Scientist: A glycine sits in a helix at the middle of this site, leaving a patch with no side chain for a binder to cover. The target is an anti-anti-sigma factor from Chitinivorax, possibly one domain of it, and the binder is a 94-residue minibinder.

Target: MQIRTERSDRKMKLILAGYFTFDAYREFKNQYTPLLESGDFSELEIDLGQVEYLDSSALGMLLLLRERMDNKPVVLSNAQGTVKQVLEVANFHHLFTMR

Starting binder: MTLEEVLEEMRKVREELASKKDLSEIIPELMRTTDEFDKLLEENGNDNGADHVEFLDMFVKDMTRNKSLRIILLLYASDLIDLVEKLLKRERRQ

In silico complex, binder last:
Amino acid sequence: MQIRTERSDRKMKLILAGYFTFDAYREFKNQYTPLLESGDFSELEIDLGQVEYLDSSALGMLLLLRERMDNKPVVLSNAQGTVKQVLEVANFHHLFTMR
Amino acid sequence: MTLEEVLEEMRKVREELASKKDLSEIIPELMRTTDEFDKLLEENGNDNGADHVEFLDMFVKDMTRNKSLRIILLLYASDLIDLVEKLLKRERRQ
């Protein structure tokens, strides 16, 4: 999985591409951990538009990220196809802002 | 435990998840079996920086009132079974 980071003012965006599965956890954690440590942002967006596949481990990773964000909103954006369907089955709109 | 024993226990847990059995009876067994798998991965140098039982903790913690929890745990057990089967296939090839 490939990850790009974009910043606009105090809003951070991680753009994910490829397979969001168990094997991606080390890279995903390494990309967001410095952002959490800095504390200089108000919102984190995870752009799923280029994610081809998402498994149940990825759902766990997103929940863990949400906990580490400690009341700062996490946005899940641009989910498509089977990725969107899995997020709907998990009812993630109760836990995340989805757009 | 061995990978074969983890596989058998996880398949049993998946069958229970597919039944109407109370999740409160199943989750401790799923947690224990998943923890044994994580120990086997660590012992064999398969450390991707992830802890499968930690993801289960998050599912239970954040989704306790979610009607989809059983379905999510079924998906998770199936994903773990697939991973164990791949590791066993690789092991037998040697």

Colleague: That glycine is the target's Gly60, and the binder's third and fourth helices lie over and around it. All structures and outcomes here come from computation, not experiment.

Scientist: Round 1 makes F55Y, M63I and S68A. What do the old residues touch?

Colleague: Phe55, in helix 3, rests on the target's Phe22, Tyr25, Ser57, Gly60 and Met61. Met63, in a loop, meets target Leu63, Ala90 and Phe92, while Ser68, in helix 4, hydrogen-bonds to target Asn91 and the Val89 backbone. The variant ranks far worse, with no reliable pose. Alanine cannot make those bonds, which may contribute.

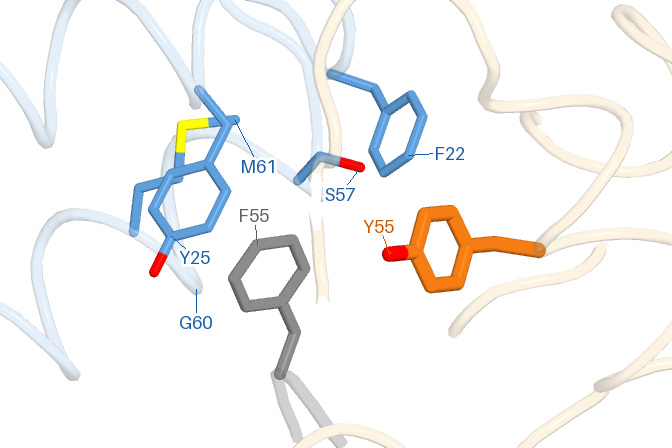
F55Y is overlaid on the parent's pose near target Tyr25 and Gly60, with the old side chain gray, the new one orange and target residues blue. Dashes in these pictures mark polar contacts in a single prediction; the text goes by what most predictions agree on, which may be fewer bonds.

Scientist: Round 2 pairs F55Y with L75M, where Leu75 in helix 4 only grazes the target's Ser56.

Colleague: Predicted affinity decreases. Met75 reaches target Ser56 and Val86, but both Tyr55 and the binder's Ala50 lose target Phe22, and Ala50 also leaves Tyr25. The added hydroxyl may sit awkwardly in these surroundings.

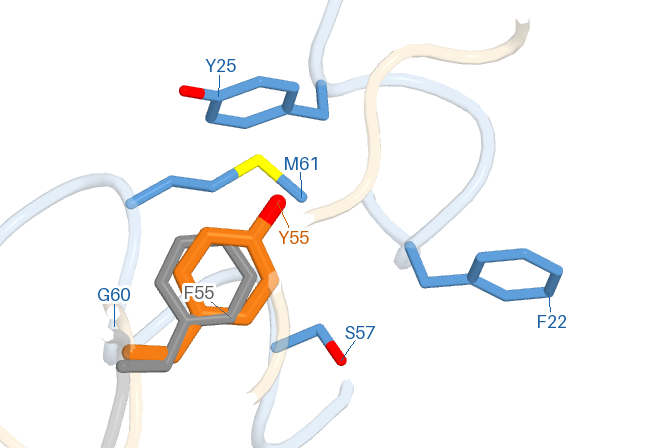
F55Y is shown with target Phe22, Tyr25 and Gly60.

Scientist: What about N66K and D79Y in round 3?

Colleague: Both lie in helix 4. Asn66 hydrogen-bonds to target Asn91 and the Ala90 backbone. Asp79 bonds to the side chain and backbone of target Ser56, despite the like charge of target Asp55 nearby. This pair ranks far worse and has no dependable pose. Perhaps the larger side chains cannot reproduce those short links.

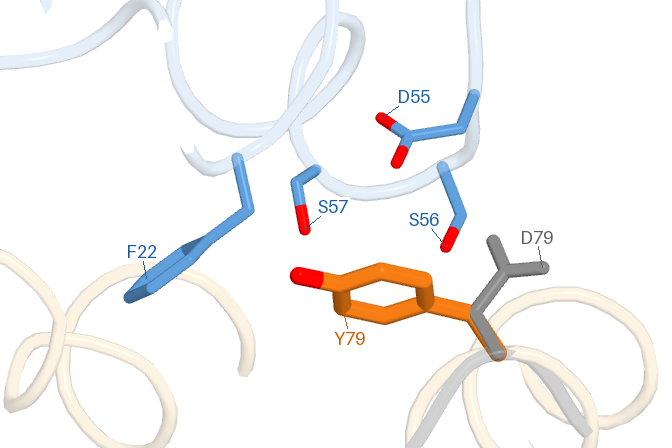
D79Y is overlaid on the parent's pose beside target Asp55 and Ser56.

Scientist: Round 4 tries D62Y and Y76N. Asp62 has a salt bridge to target Arg66, and Tyr76 leans on target Ser56.

Colleague: That is expected to hurt badly, and the placement becomes uncertain. Losing either the charge pair or the ring could be responsible.

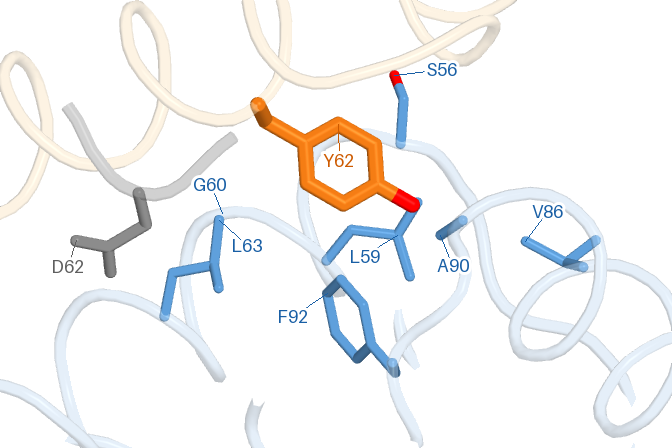
D62Y is overlaid on the parent's pose with target Leu59, Leu63 and Phe92.

Scientist: Round 5 combines S68A and L75M, changing the serine bonded to target Val89 and Asn91 and the leucine near target Ser56.

Colleague: It ranks far worse, without a trustworthy pose. Since Met75 allows a pose in round 2, I suspect the missing serine hydroxyl.

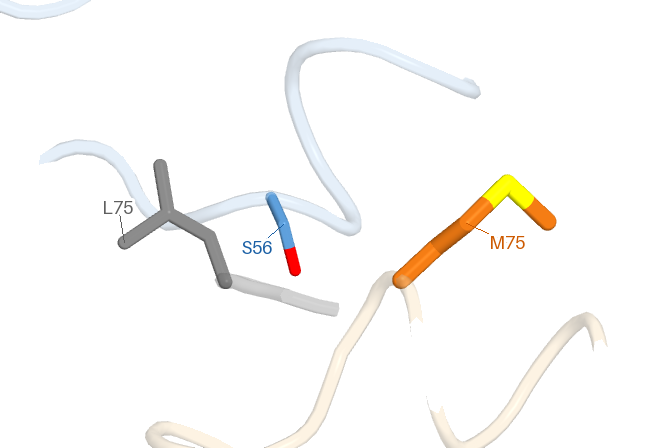
L75M is overlaid on the parent's pose next to target Ser56.

Scientist: In round 6, F55W enlarges the ring over target Gly60, and Y76Q removes the one against target Ser56.

Colleague: Predicted affinity decreases sharply. Trp55 misses target Phe22, and Gln76 scarcely reaches Ser56. The binder's Leu83 picks up Phe22, but its Asp47 loses a backbone hydrogen bond to target Arg26, and its Glu54 leaves target Leu64. The bulkier ring may shift helix 3.

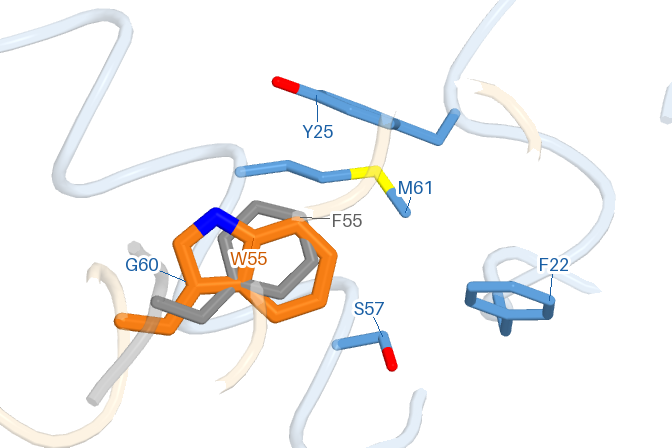
F55W is shown with target Phe22, Tyr25 and Met61.

Scientist: Round 7 groups M63I, S68A and Y76N.

Colleague: Those residues meet the target at its Leu63, Ala90 and Phe92 patch, at Val89 and Asn91, and at Ser56, respectively. The design ranks far worse, and no clear pose emerges. Giving up hydrogen bonds and ring packing together may loosen helix 4.

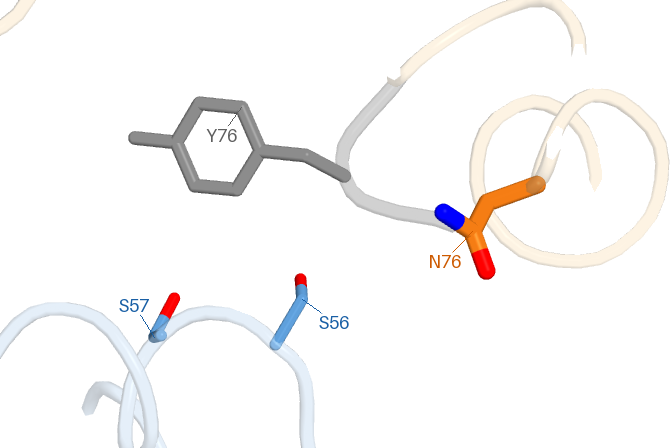
Y76N is overlaid on the parent's pose by target Ser56 and Ser57.

Scientist: How does round 8 fare, with D47E, F59L, S68A and Y76H?

Colleague: Asp47 pairs with target Arg26, and Phe59 covers target Leu59, Gly60 and Leu63. Ser68 and Tyr76 hold target Asn91 and Ser56 as before. The set is expected to hurt greatly and leaves the pose unresolved. Even conservative swaps change reach and shape, though no single edit can be blamed.

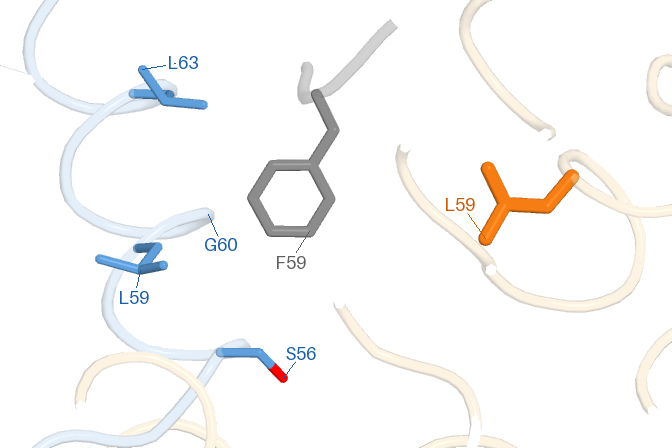
F59L is overlaid on the parent's pose with target Leu59, Gly60 and Leu63.

Scientist: Round 9 makes D47M, F55A and D79S, at the contacts with target Arg26, Gly60 and Ser56.

Colleague: Predicted affinity decreases steeply, with no credible pose. A methyl group probably cannot fill the space a ring occupies over glycine, and the salt bridge to Arg26 is no longer possible.

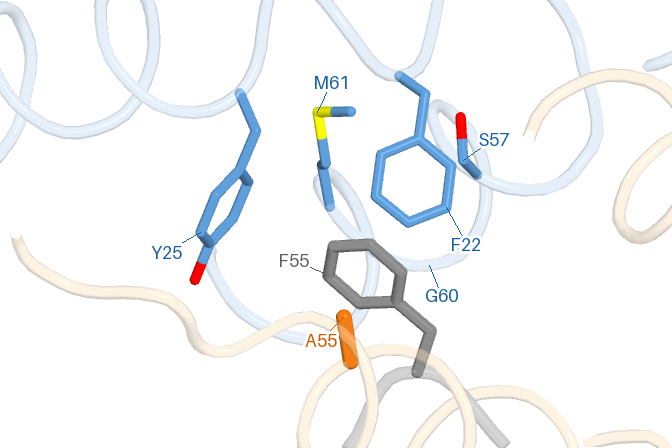
F55A is shown with target Phe22, Gly60 and Met61.

Scientist: Round 10 brings N48D, H52Y and M63I. Asn48 and His52, in helix 3, touch target Phe22, and Met63 lies against target Leu63, Ala90 and Phe92.

Colleague: This ranks far better and becomes the parent. Tyr52 stays on Phe22, Asp48 just brushes Phe22 and target Arg26, and Ile63 only skims Ala90. The binder's Phe55 loses Phe22, and its Asn66 loses its hydrogen bonds. The contacts don't explain the gain, although a negative charge near Arg26 could be favorable.

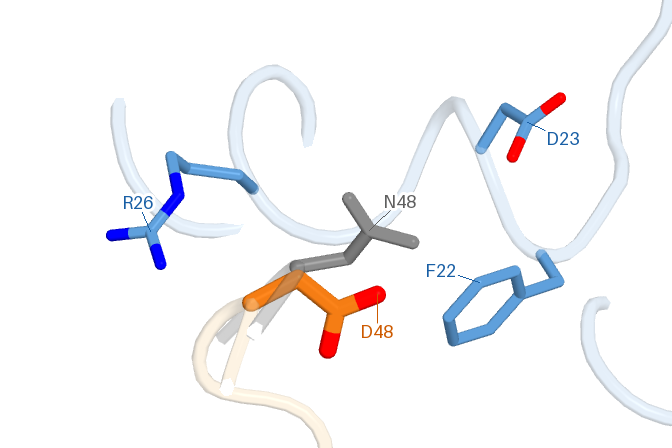
N48D is shown with target Phe22, Asp23 and Arg26.

Scientist: From that parent, round 11 makes D22P, D47S and F55Y.

Colleague: Asp22 is in a loop with no lasting target contact, Asp47 now hardly meets target Arg26, and Phe55 sits on target Tyr25, Gly60 and Met61. The result ranks far worse. Pro22 stays clear of the target, Ser47 makes a backbone hydrogen bond with Arg26, and Tyr55 adds target Ser57, while the binder's Met58 leaves target Leu64. That hardly accounts for so large a drop.

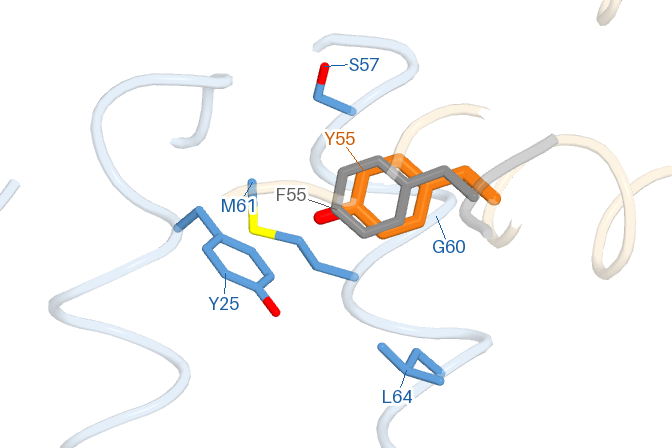
F55Y is shown with target Tyr25, Ser57 and Leu64.

Scientist: Round 12 has A50T, F59L and D79Q. Ala50 touches target Phe22 and Tyr25, Phe59 covers target Gly60 and its neighboring leucines, and Asp79 bonds to target Ser56.

Colleague: They are expected to hurt severely, and the pose is in doubt. Glutamine removes the repulsion with target Asp55, but may be too long to keep the Ser56 bonds.

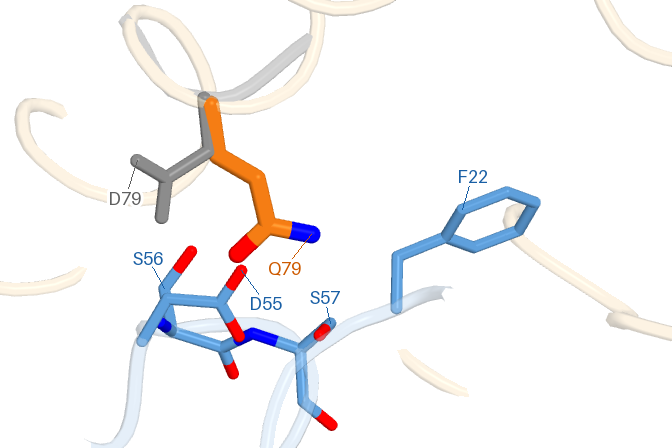
D79Q is overlaid on the parent's pose near target Asp55 and Ser56.

Scientist: And E54D, K61G and I72L in round 13?

Colleague: Glu54 lies along target Leu64, Lys61 pairs with target Glu67, and Ile72 contacts target Leu59 and Ala90. The variant ranks far worse and lacks a settled pose. Glycine removes a salt bridge and tends to destabilize helices, making it a plausible culprit.

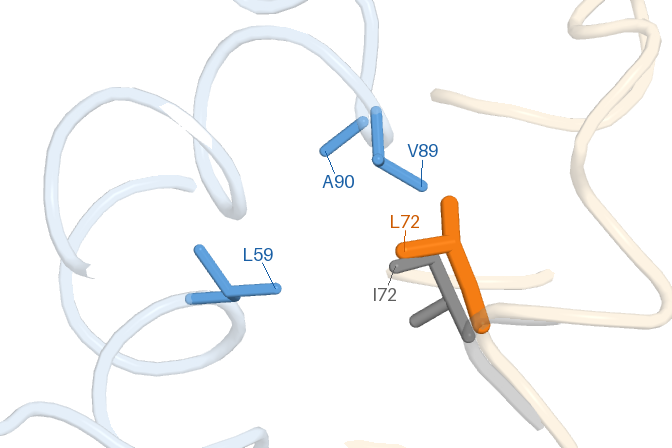
I72L is shown with target Leu59, Val89 and Ala90.

Scientist: Round 14 makes F55L, F59L and Y76H, changing both rings over target Gly60 and the one on target Ser56.

Colleague: There is a large decrease in predicted affinity. Leu55 adds target Phe22 and Ser57, His76 hydrogen-bonds to Ser56, and the binder's Asp47 and Asp51 gain contacts. But Leu59 misses the target's Leu63, as does the binder's Asp62, while binder Ala50 and Glu54 also lose packing. Smaller side chains may fit this surface less snugly despite the new contacts.

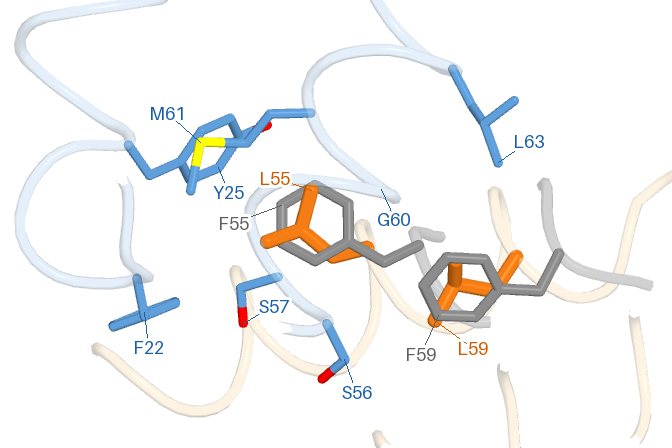
F55L and F59L are shown with target Phe22, Gly60 and Leu63.

Scientist: Round 15 combines M58Y, K61R, R65Q and D79Q.

Colleague: Met58 spans target Leu63, Leu64 and Glu67, Lys61 pairs with that glutamate, loop residue Arg65 grazes target Asn91, and Asp79 bonds to target Ser56. It ranks far worse, with no convincing pose. A rigid ring may not follow the surface as methionine does, though losing Asp79 is also suspect.

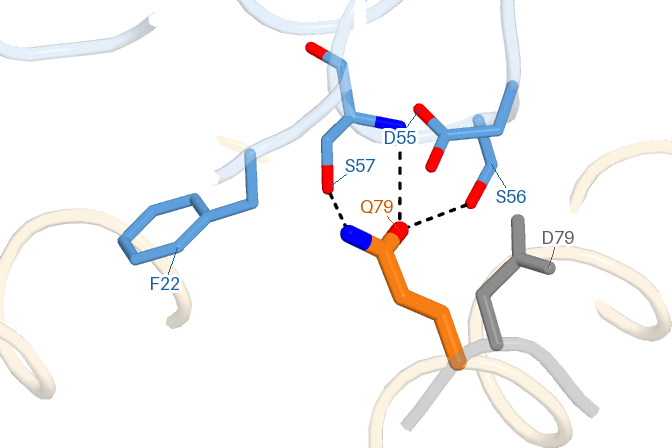
D79Q is shown with target Asp55, Ser56 and Ser57.

Scientist: Round 16 tries D48E, M58G and I71L. Asp48 brushes target Phe22 and Arg26, Met58 covers target Leu63, Leu64 and Glu67, and Ile71 meets target Val89.

Colleague: Expect that to hurt a great deal. No firm pose is found, perhaps because glycine uncovers the leucines and weakens helix 3.

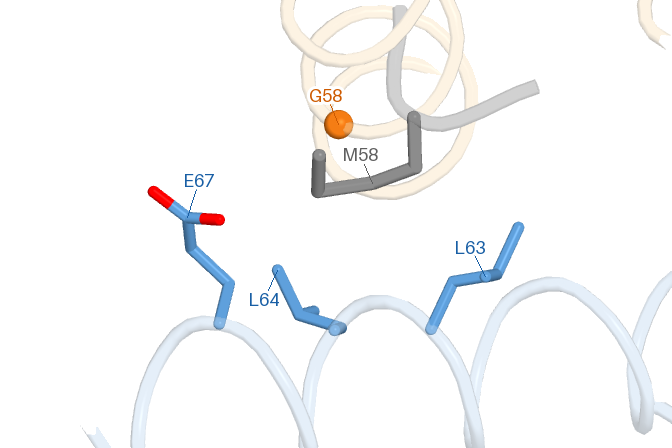
M58G is shown with target Leu63, Leu64 and Glu67.

Scientist: Round 17 makes K21R, D51E, F55Y and R65D. Lys21 and Asp51 have no persistent target contact, Phe55 rests on target Tyr25, Gly60 and Met61, and Arg65 grazes target Asn91.

Colleague: Predicted affinity increases, and all these edits carry forward. Glu51, in helix 3, reaches target Tyr25 and Leu64 and forms salt bridges with target Lys29 and Arg68. Tyr55 trades Tyr25 for target Ser57 and Leu64, and the binder's Ser68 regains its bond to Asn91. Arg21 and Asp65 change little. Glutamate's extra reach is a likely contributor, and Tyr55's earlier showings suggest that its value depends on accompanying edits.

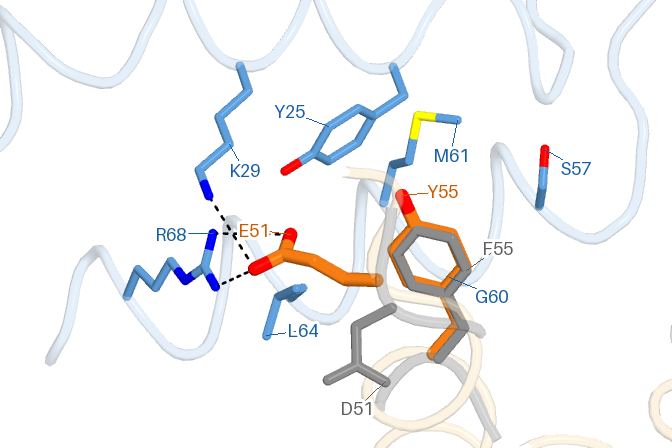
F55Y and D51E are shown with target Tyr25, Lys29, Leu64 and Arg68.

Scientist: Round 18 makes L75M and L87A in helix 4. Leu75 barely reaches target Ser56, and Leu87 has no regular target contact.

Colleague: The pair ranks better and is kept. Met75 settles against target Ser56, Leu59 and Val86, while Ala87 stays out of contact. The binder's Asp48, Ile63 and Ser68 gain packing on target Tyr25, Leu63 and Ala90, respectively. Methionine's longer, flexible chain probably fills a gap, but it isn't isolated here, and it appears in worse designs in rounds 2 and 5.

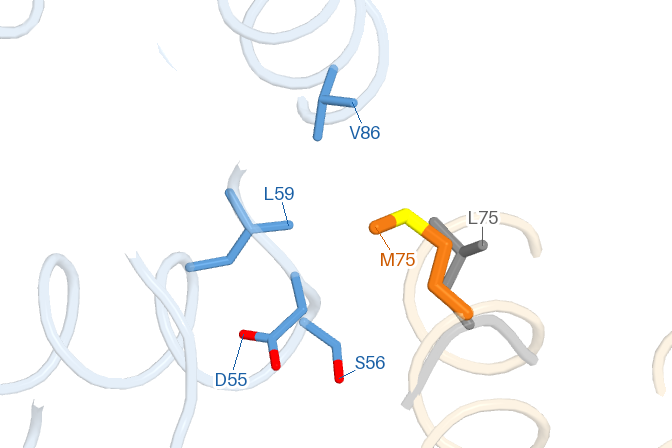
L75M is shown with target Ser56, Leu59 and Val86.

Scientist: Which design is best overall?

Colleague: That one, carrying the edits of rounds 10, 17 and 18. It ranks far better than the start, and its predicted interface is confident.

Final binder: MTLEEVLEEMRKVREELASKRDLSEIIPELMRTTDEFDKLLEENGNDDGAEYVEYLDMFVKDITDNKSLRIILLMYASDLIDLVEKALKRERRQ

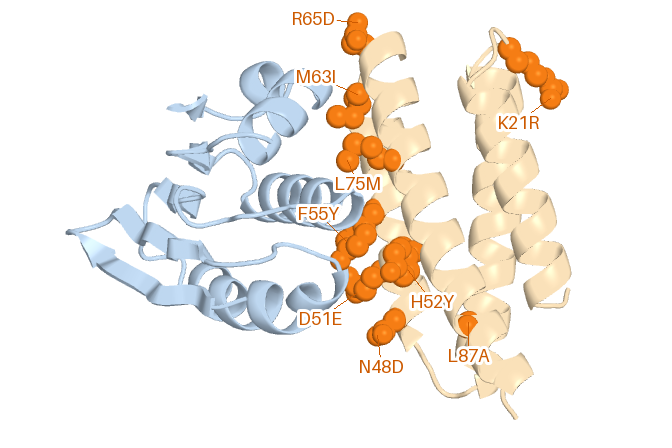
The final complex has the target in pale blue, the binder in pale orange and side chains that differ from the start as orange spheres.

Scientist: So what does this target want from a binder?

Colleague: The predictions favor aromatic rings at binder positions 55 and 59 over target Gly60, with Tyr52 on target Phe22 and Met58 across target Leu63 and Leu64. In helix 4, hydrophobic Ile71, Ile72 and Met75 cover the target's Leu59, Val86, Val89 and Ala90, and Tyr76 rests on target Ser56.

Around that core, they favor complementary charges: binder Asp48, Glu51, Glu54 and Asp62 face target Arg26, Lys29, Arg68 and Arg66, respectively, and binder Lys61 faces target Glu67. Short hydrogen-bonding side chains suit binder positions 68 and 79, which link to target Val89 and Asn91, and to Ser56.

They disfavor replacing the binder's Ser68, Asp79, Tyr76 or Met58, shrinking its central rings, enlarging position 55 to tryptophan, or putting glycine into helix 3. Because the edits always come in groups, these preferences are inferences about each position.